Recognition of a mycobacterial anti-sigma factor antagonist by a nanobody

A largely helical surface that mixes aliphatic side chains with charged ones poses two problems at once: a partner must cover the nonpolar groups without stranding the charges away from water. The anti-sigma factor antagonist from Mycobacteriaceae presented such a site, here to a ranked series of variants of a 118-residue nanobody. Every structure and binding effect described was predicted by computation, and none was measured.

Target sequence: MGLLDIVRDVRDVAVVLRAEGDVDSSTADALMTALDAAVVEAQAHPARVLIVELDGVTYFGSAGLNALIGCAERGSAHGVAVRLVATNPEVTRPIEVTRLDSVLPPHRSVADALSSADGPQ

Starting nanobody: EVQLVESGGGLVQPGGSLRLSCAASGFIIKYRYMSWVRQAPGKGLEWIGRIDLAGDTDYNPSLKSLVTISRDNSKNTLYLQMNSLRAEDTATYYCARNGLAGDEIDYWGQGTTVTVSS

This is the structural model for those sequences.
């Protein structure tokens, strides 16, 4: 299945965006648009935290990496801490190969990401 | 739009030191591999080195003892420190942004000229 499902959930302690499916050149624009909206929501949220949960993602290529980098850049510019939840090697391996994990470390769960001391980006 | 603006070039005597700066705009250097490249008059491009997202550097082995690449993420600025300069180090020095894997260059600065002359 090449479709991507995206759900945004505004919680008391964070805005959470969950993506399921493939992140490739045909779906990356939808992800980028959803991430942009989520950053704006998080900027208005008292916690100033956006959790990006990718455990349901089955393919994650260069288009997905570009989307994450753009999200982190916009979060940093607007005082929003962007934190990543990913345990699936289809997501974690590309992040590790590019060294993106040094600035967006994947957390095991939303709860783990919320307790993080990463600070704003 | 992505811009890379180098500064700090000029005339320096042999044995001298110089620090070049590269101000980046349109992106945040913290999330990118960044390189320095030089071109001596009448010669081809010579890669100097690269800094990754973690701050780890990789250098051209022939230049490693002469150069240090660093960055200041709070200023969105890349630096090249050069020491013990020789006439053969006369070149135009370019700041560059690498692609996601750190190997291809996708944006170039306009360059700053360093002349090493007695």
């Amino acid at each position: 299945m090449g479709l991507l499902d995206i759900v945004r959930d505004v919680r008391d302690v964070a805005v959470v965006l969950r993506a399921e499916g493939d992140v490739d050149s045909s779906t990356a624009d939808a992800l980028m648009t959803a991430l942009d909206a989520a950053v704006v929501e998080a900027q208005a949220h008292p916690a100033r935290v956006l959790i990006v949960e990718l455990d349901g993602v089955t393919y994650f290529g260069s288009a997905g990496l570009n989307a994450l980098i753009g999200c982190a850049e916009r979060g940093s510019a607007h005082g929003v801490a962007v934190r990543l939840v990913a345990t699936n090697p289809e997501v974690t391996r590309p992040i590790e190969v590019t060294r993106l994990d040094s600035v967006l470390p994947p957390h095991r769960s939303v709860a783990d990401a919320l307790s993080s001391a990463d600070g704003p980006q | 739009e992505v811009q890379l603006v180098e500064s700090g070039g000029g005339l320096v005597q042999p044995g001298g030191s110089l620090r070049l700066s590269c101000a980046a705009s349109g992106f945040i250097i913290k999330y990118r591999y960044m390189s320095w490249v030089r071109q001596a008059p009448g010669k081809g491009l010579e890669w100097i080195g690269r800094i990754d997202l973690a701050g780890d550097t990789d250098y051209n082995p022939s230049l490693k003892s002469l150069v240090t690449i660093s960055r200041d993420n709070s200023k969105n600025t890349l630096y090249l420190q050069m020491n013990s300069l020789r006439a053969e180090d006369t070149a135009t020095y370019y700041c560059a942004r690498n692609g996601l894997a750190g190997d291809e260059i996708d944006y170039w600065g306009q360059g700053t000229t360093v002349t090493v002359s007695s």

Residues are numbered sequentially along each chain, not by an antibody scheme. In the starting model, the binder's first recognition loop, CDR1, lay around target Glu73 and Val103 and reached Thr98. CDR2 faced target Arg99 and Leu100, and CDR3 met target Ser62, Leu65 and Asn66. Each mutant was made from the best design up to that point, called the parent, and compared with it.

1. L100H replaced the binder's own Leu100, in CDR3, which rested against target Ser62, Leu65 and Asn66. With histidine introduced, the predicted verdict for binding was impairment, and the parent was kept. His100 touched target Asn66 and Ile69 but had left Ser62 and Leu65. A flat, polar ring was probably a poorer partner for that target leucine than a branched hydrocarbon.

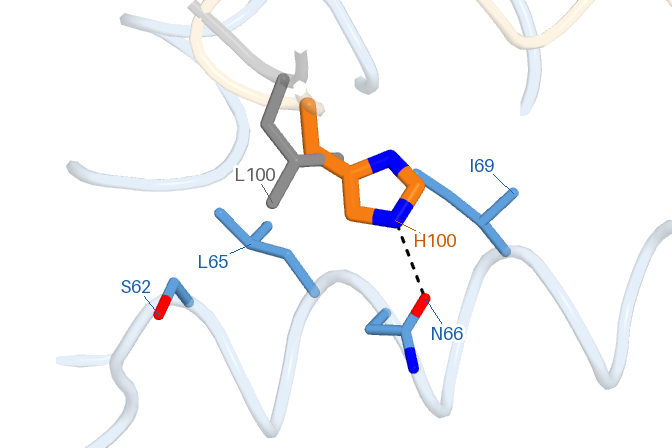
L100H beside target Ser62, Leu65, Asn66 and Ile69, with the old side chain gray, the new one orange and target residues blue. Throughout, dashed lines are the polar contacts of just the one model drawn; the discussion ignores those that don't recur across predictions.

2. Y31M/L53H changed CDR1 Tyr31, which lay against target Ile69, Ala72, Glu73 and Val103, and CDR2 Leu53, which met target Leu100. Judged against the parent, the pair conferred greatly diminished predicted binding and was dropped. No reliable pose emerged. Losing an aromatic ring and adding polarity beside a target leucine were both plausible causes, but this mutant could not separate them.

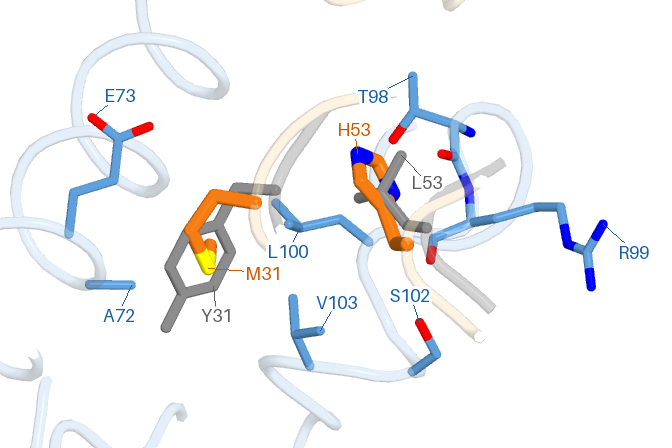
Y31M/L53H with target residues including Ala72, Glu73, Leu100 and Val103.

3. Consider A101F, at a CDR3 alanine that had no lasting contact with the target. Relative to the parent, predicted affinity was raised, and the mutant became the new parent. Phe101 lay against target Val97 and Thr98, while the backbone of binder Ala54 gained a hydrogen bond to target Ser102. The ring presumably covered nonpolar surface that a methyl group could not reach.

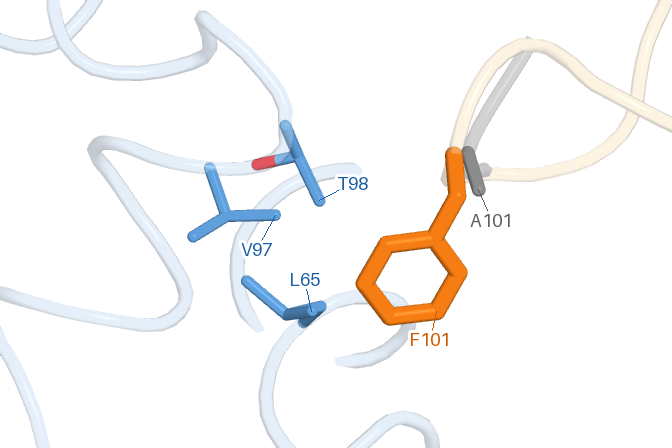
A101F with target Leu65, Val97 and Thr98.

4. Y33F removed the hydroxyl of CDR1 Tyr33, a residue that touched target Thr98 and hydrogen-bonded to its backbone. Predicted binding after the substitution was essentially unchanged, so the parent stood. Phe33 still met Thr98. Binder Arg32 lost its salt bridge to target Glu73, while binder Asp52 and Phe101 gained packing against target Arg99 and Leu65, respectively. The ring appeared to matter more than its hydrogen bond.

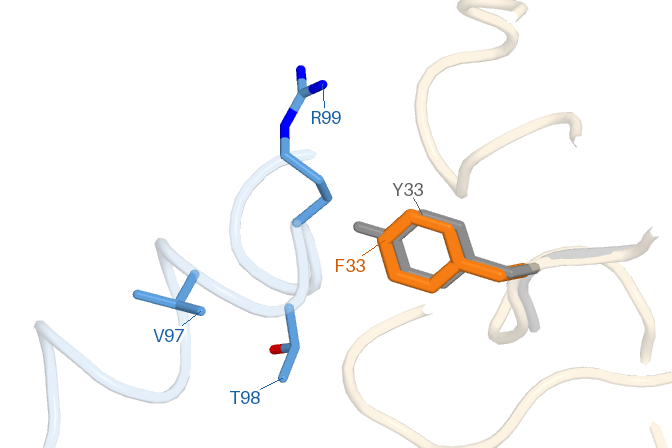
Y33F with target Val97, Thr98 and Arg99.

5. Y31H altered the binder tyrosine that covered target Ile69, Ala72, Glu73 and Val103 and, in this parent, hydrogen-bonded to Gln121. When introduced, it impaired modelled binding and was not retained. His31 formed a hydrogen bond to target Glu73 but gave up Ala72 and Gln121, and the binder also lost the Arg32 salt bridge and the Tyr33 hydrogen bond. The new polar contact apparently could not compensate for a smaller, less hydrophobic ring.

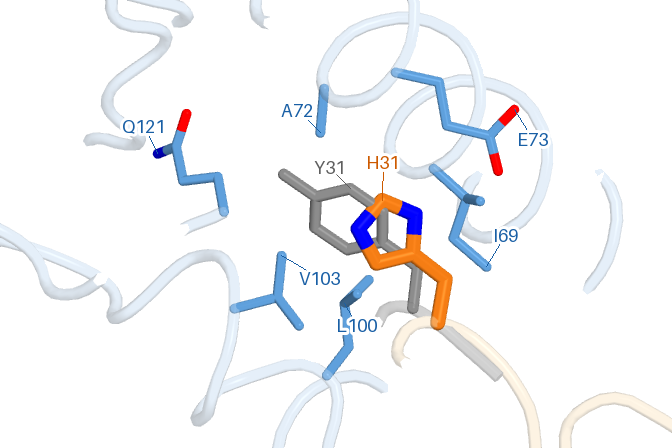
Y31H amid target Ile69, Ala72, Glu73, Leu100, Val103 and Gln121.

6. Y31Q put a flexible amide in place of the same tyrosine, between target Ile69, Ala72, Glu73 and Val103. With glutamine there, the computed verdict was severe impairment, and tyrosine stayed. The mutant could not be placed on the target with confidence, so its contacts were unknown. As with histidine, the result suggested that this patch disfavored a smaller, polar occupant.

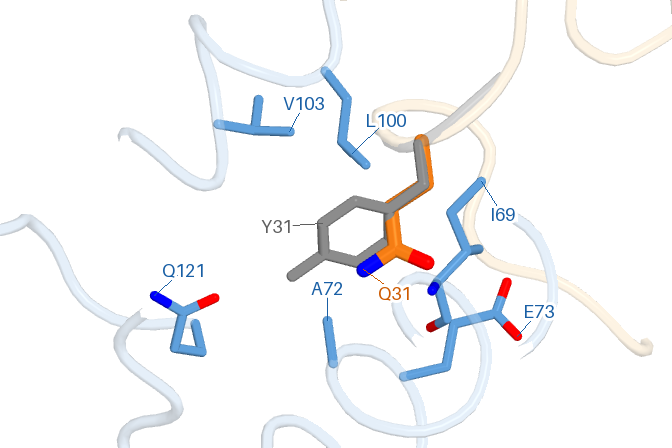
Y31Q laid onto the parent's pose, with target Ile69, Ala72, Glu73, Leu100, Val103 and Gln121.

7. Y31F removed only the hydroxyl of binder Tyr31, the hydrogen-bonding partner of target Gln121. Judged against the parent, it conferred no appreciable change in predicted binding and was not adopted. Phe31 held on to target Ala72, Glu73 and Val103, though not Ile69 or Gln121. The six-membered aromatic ring thus seemed to supply most of what tyrosine offered.

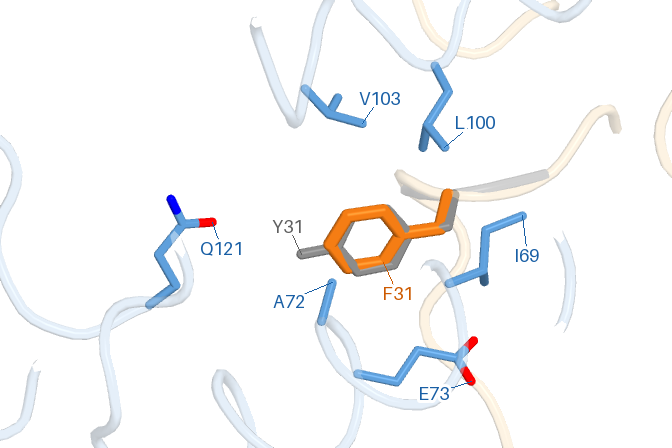
Y31F with target Ile69, Ala72, Glu73, Leu100, Val103 and Gln121.

8. Consider Y33W/L100F, which enlarged binder Tyr33, on target Thr98, and binder Leu100, on target Ser62, Leu65 and Asn66. Predicted affinity was sharply lowered, and the parent remained. Trp33 kept the hydrogen bond to the Thr98 backbone but leaned on target Arg99, Phe100 shifted to target Asn66 and Ile69, and binder Arg32 lost its salt bridge. Phe100 had abandoned Leu65 just as histidine did, although either enlargement might have been responsible.

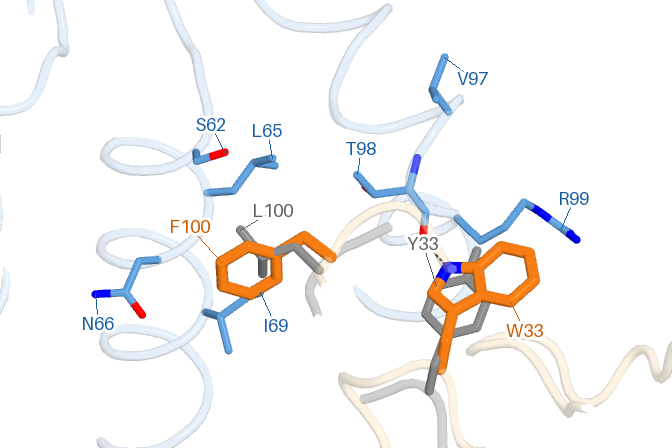
Y33W/L100F with target Ser62, Leu65, Asn66, Ile69, Val97, Thr98 and Arg99.

9. A54Q lengthened a CDR2 residue whose backbone hydrogen-bonded to target Ser102. Binding after this substitution was predicted to be reduced, and alanine was kept. Gln54 touched target Arg99 and Ser102 and hydrogen-bonded to the arginine, but the backbone bond was gone. That loss, along with the cost of ordering a flexible side chain, may have outweighed the added contacts.

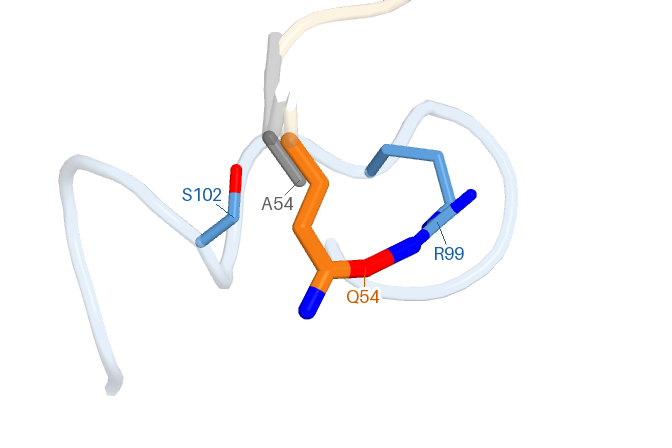
A54Q with target Arg99 and Ser102.

10. I28L exchanged isomers at a CDR1 position that lay against target Glu73 and hydrogen-bonded to it through the binder's backbone. When introduced, it improved predicted binding and was carried forward. Leu28 made the same contacts, and the salt bridge from binder Arg32 to Glu73 disappeared. The contacts did not explain the gain, though moving the side-chain branch might have eased the loop's conformation.

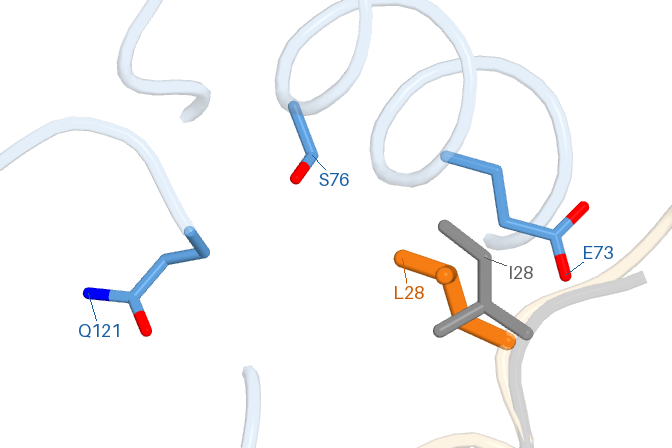
I28L with target Glu73, Ser76 and Gln121.

11. Y31W/D56N enlarged the binder ring seated on target Ile69, Ala72, Glu73 and Val103, and neutralized CDR2 Asp56, which formed a salt bridge with target Arg99. With both in place, the predicted verdict was severe impairment, and neither was kept. The modelling gave no dependable arrangement of the complex. The indole may have been too bulky, the lost charge may have mattered, or both.

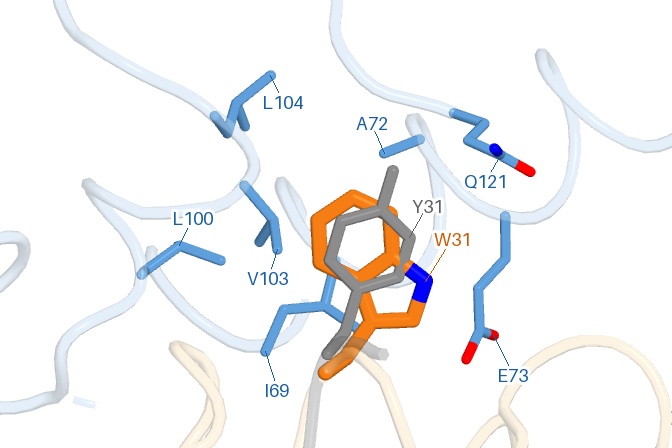
Y31W with target Ile69, Ala72, Glu73, Leu100, Val103, Leu104 and Gln121.

12. Y33F/L53P changed binder Tyr33, then resting on target Thr98, and binder Leu53, on target Arg99 and Leu100. Judged against the parent, the pair conferred improved predicted binding, and both substitutions were carried forward. Phe33 touched Thr98 and Arg99, and Pro53 kept the leucine's partners. Binder Tyr31 additionally reached target Leu100 and Leu104, while binder Leu100 left target Asn66. Since Y33F alone had been neutral, proline may have helped by restraining CDR2, but that comparison involved an earlier parent and a joint effect remained possible.

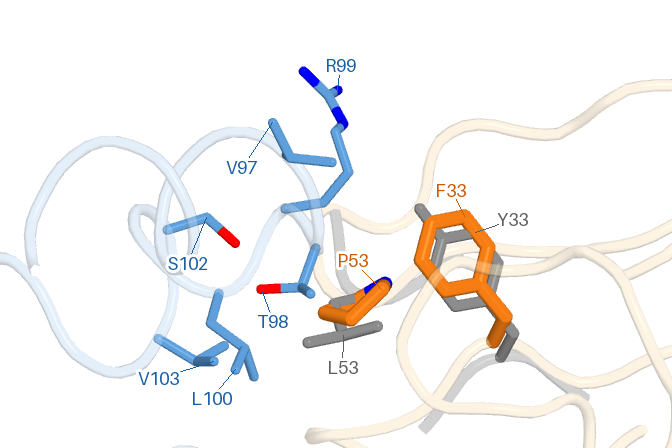
Y33F/L53P with target Val97, Thr98, Arg99, Leu100, Ser102 and Val103.

13. Consider R32T/F101L, at CDR1 Arg32, which now only grazed target Asn66, and CDR3 Phe101, which covered target Leu65, Val97 and Thr98. Computed affinity fell far below that of the parent, which was retained. Thr32 made no persistent contact, and Leu101 merely brushed Val97 and Thr98. Lost aromatic packing was a likely contributor, though removal of the arginine could have shared the blame.

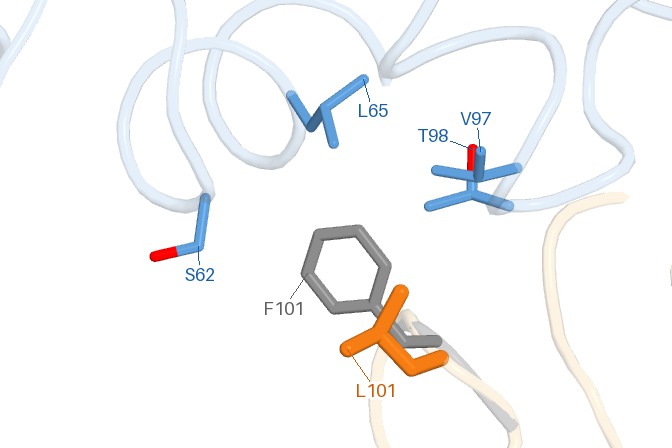
F101L with target Ser62, Leu65, Val97 and Thr98.

14. R32Q changed only binder Arg32, with its glancing contact to target Asn66. Predicted binding afterward was reduced, so arginine stayed. Gln32 made an equally faint contact with target Ile69, and neither contact accounted for the difference. Arginine might have offered longer-range attraction to target Glu73 or supported the shape of the loop.

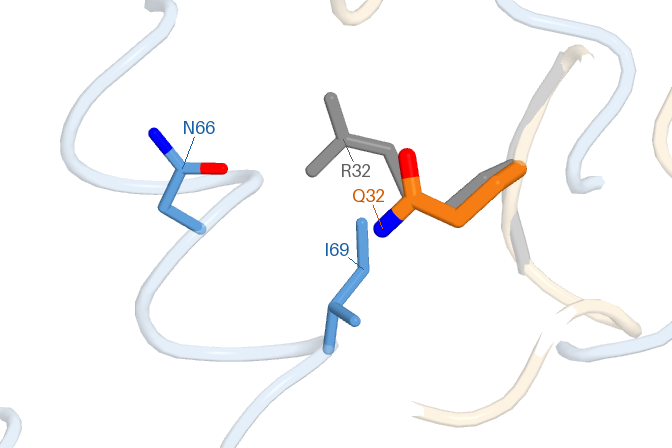
R32Q with target Asn66 and Ile69.

15. F33D put a short carboxylate in place of the binder ring lying on target Thr98 and Arg99. When introduced, it greatly impaired modelled binding and was discarded. Asp33 found no stable partner, even with Arg99 nearby, although binder Phe101 gained a contact with target Ser62. The position evidently called for a broad packing surface, which a strongly hydrated charge could not provide.

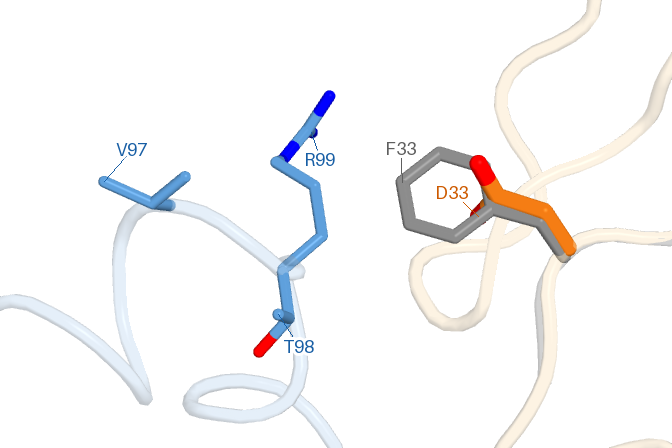
F33D with target Val97, Thr98 and Arg99.

16. Y31F/A54G trimmed binder Tyr31, now among target Ile69, Ala72, Glu73, Leu100, Val103 and Leu104, and binder Ala54, hydrogen-bonded to target Ser102. With both introduced, the predicted verdict was essentially no change, and the parent stood. Phe31 kept all of the tyrosine's partners and Gly54 kept the backbone bond, though binder Pro53 lost touch with target Leu100. Both the hydroxyl and the methyl group appeared dispensable.

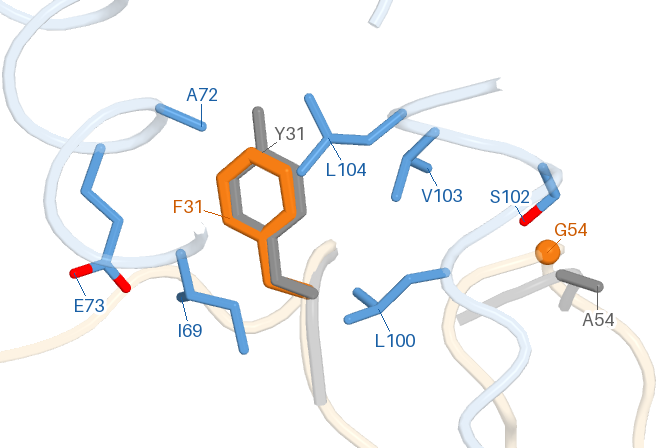
Y31F/A54G with target Ile69, Ala72, Glu73, Leu100, Ser102, Val103 and Leu104.

17. P53H replaced the CDR2 proline that sat against target Arg99 and Leu100. Judged against the parent, it conferred much weaker predicted binding, and proline was kept. His53 retained both partners and added target Val103. Binder Arg32 regained its salt bridge and binder Leu100 its contact with target Asn66, while binder Asp52 lost its packing against Arg99. These contacts hardly explained so large a fall, which may have reflected a polar ring buried among aliphatic groups or a looser loop.

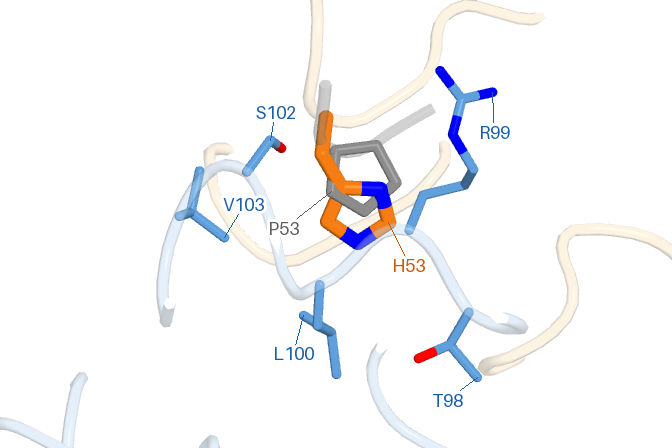
P53H with target Thr98, Arg99, Leu100, Ser102 and Val103.

18. Consider Y31F/F101G, which took the hydroxyl from binder Tyr31, in its patch around target Ile69 and Val103, and the side chain from binder Phe101, on target Leu65, Val97 and Thr98. Predicted affinity was lowered, and the parent was kept. Phe31 preserved the tyrosine's contacts, whereas Gly101 scarcely reached Val97 and Thr98. Because Y31F had been neutral alone and with A54G, the missing CDR3 ring was the probable cause.

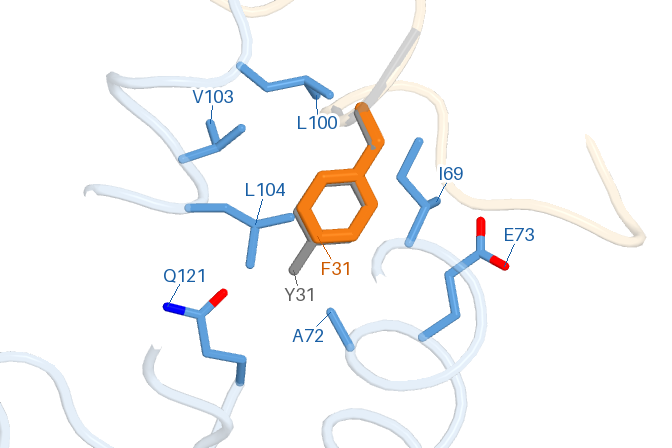
Y31F with target Ile69, Ala72, Glu73, Leu100, Val103, Leu104 and Gln121.

19. F101Y added a hydroxyl to the binder ring that covered target Leu65, Val97 and Thr98. Computed binding after the substitution was about the same, and phenylalanine stayed. Tyr101 kept Val97 and Thr98 but no longer met Leu65, which suggested that an aromatic face over those first two residues was the main requirement.

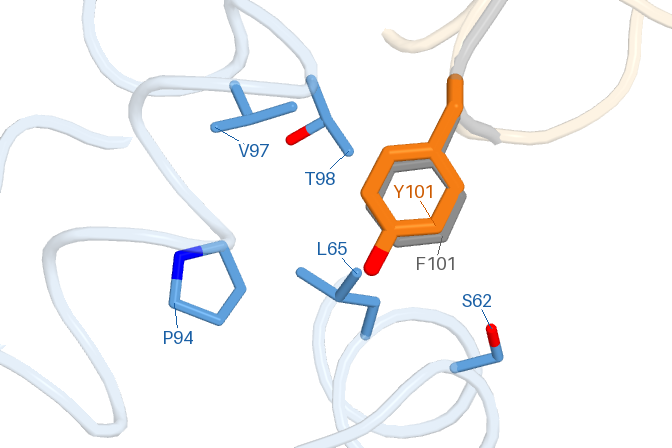
F101Y with target Ser62, Leu65, Pro94, Val97 and Thr98.

The best design overall was mutant 12, which carried I28L/Y33F/L53P/A101F relative to the start. It was predicted to bind far better than the starting nanobody, and its interface was modelled with confidence.

Final sequence: EVQLVESGGGLVQPGGSLRLSCAASGFLIKYRFMSWVRQAPGKGLEWIGRIDPAGDTDYNPSLKSLVTISRDNSKNTLYLQMNSLRAEDTATYYCARNGLFGDEIDYWGQGTTVTVSS

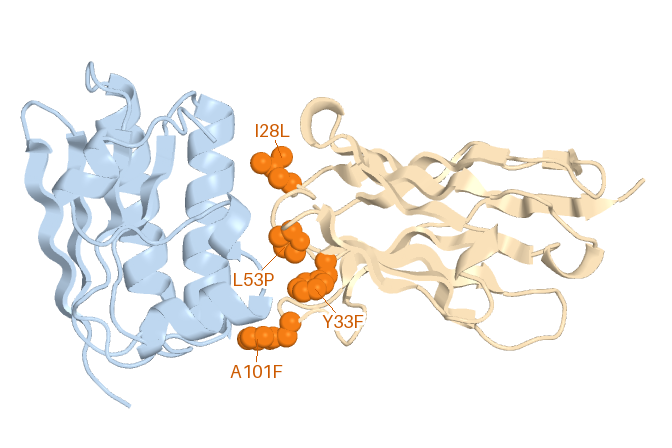
The whole final complex, with the target pale blue, the binder pale orange and the side chains that differ from the start as orange spheres.

The predictions favored a binder that laid six-membered aromatic rings on this target at positions 31, 33 and 101. The first covered target Ile69, Ala72, Glu73, Leu100, Val103 and Leu104, the second Thr98 and Arg99, and the third Leu65, Val97 and Thr98. Phenylalanine and tyrosine served about equally at each. Around these rings, the preferred binder had leucine at 28 beside target Glu73, proline at 53 (tested together with Phe33), a small residue at 54 whose backbone could reach target Ser102, and leucine at 100 against target Leu65. Arginine was favored at 32 even without a salt bridge. Binder Lys30 touched target Val103, and binder Asp52 and Asp56 paired with target Arg99, but none of the three was varied alone.

The predictions argued against histidine or glutamine at binder position 31, glutamine at 32 or 54, aspartate at 33, histidine at 53 or 100, and loss of the ring at 101. Tryptophan at 31 or 33 appeared only in poorly ranked double mutants and so remained suspect. On the whole, the models rewarded well-fitted nonpolar surface, and an added hydrogen bond or salt bridge was no assurance of stronger predicted binding.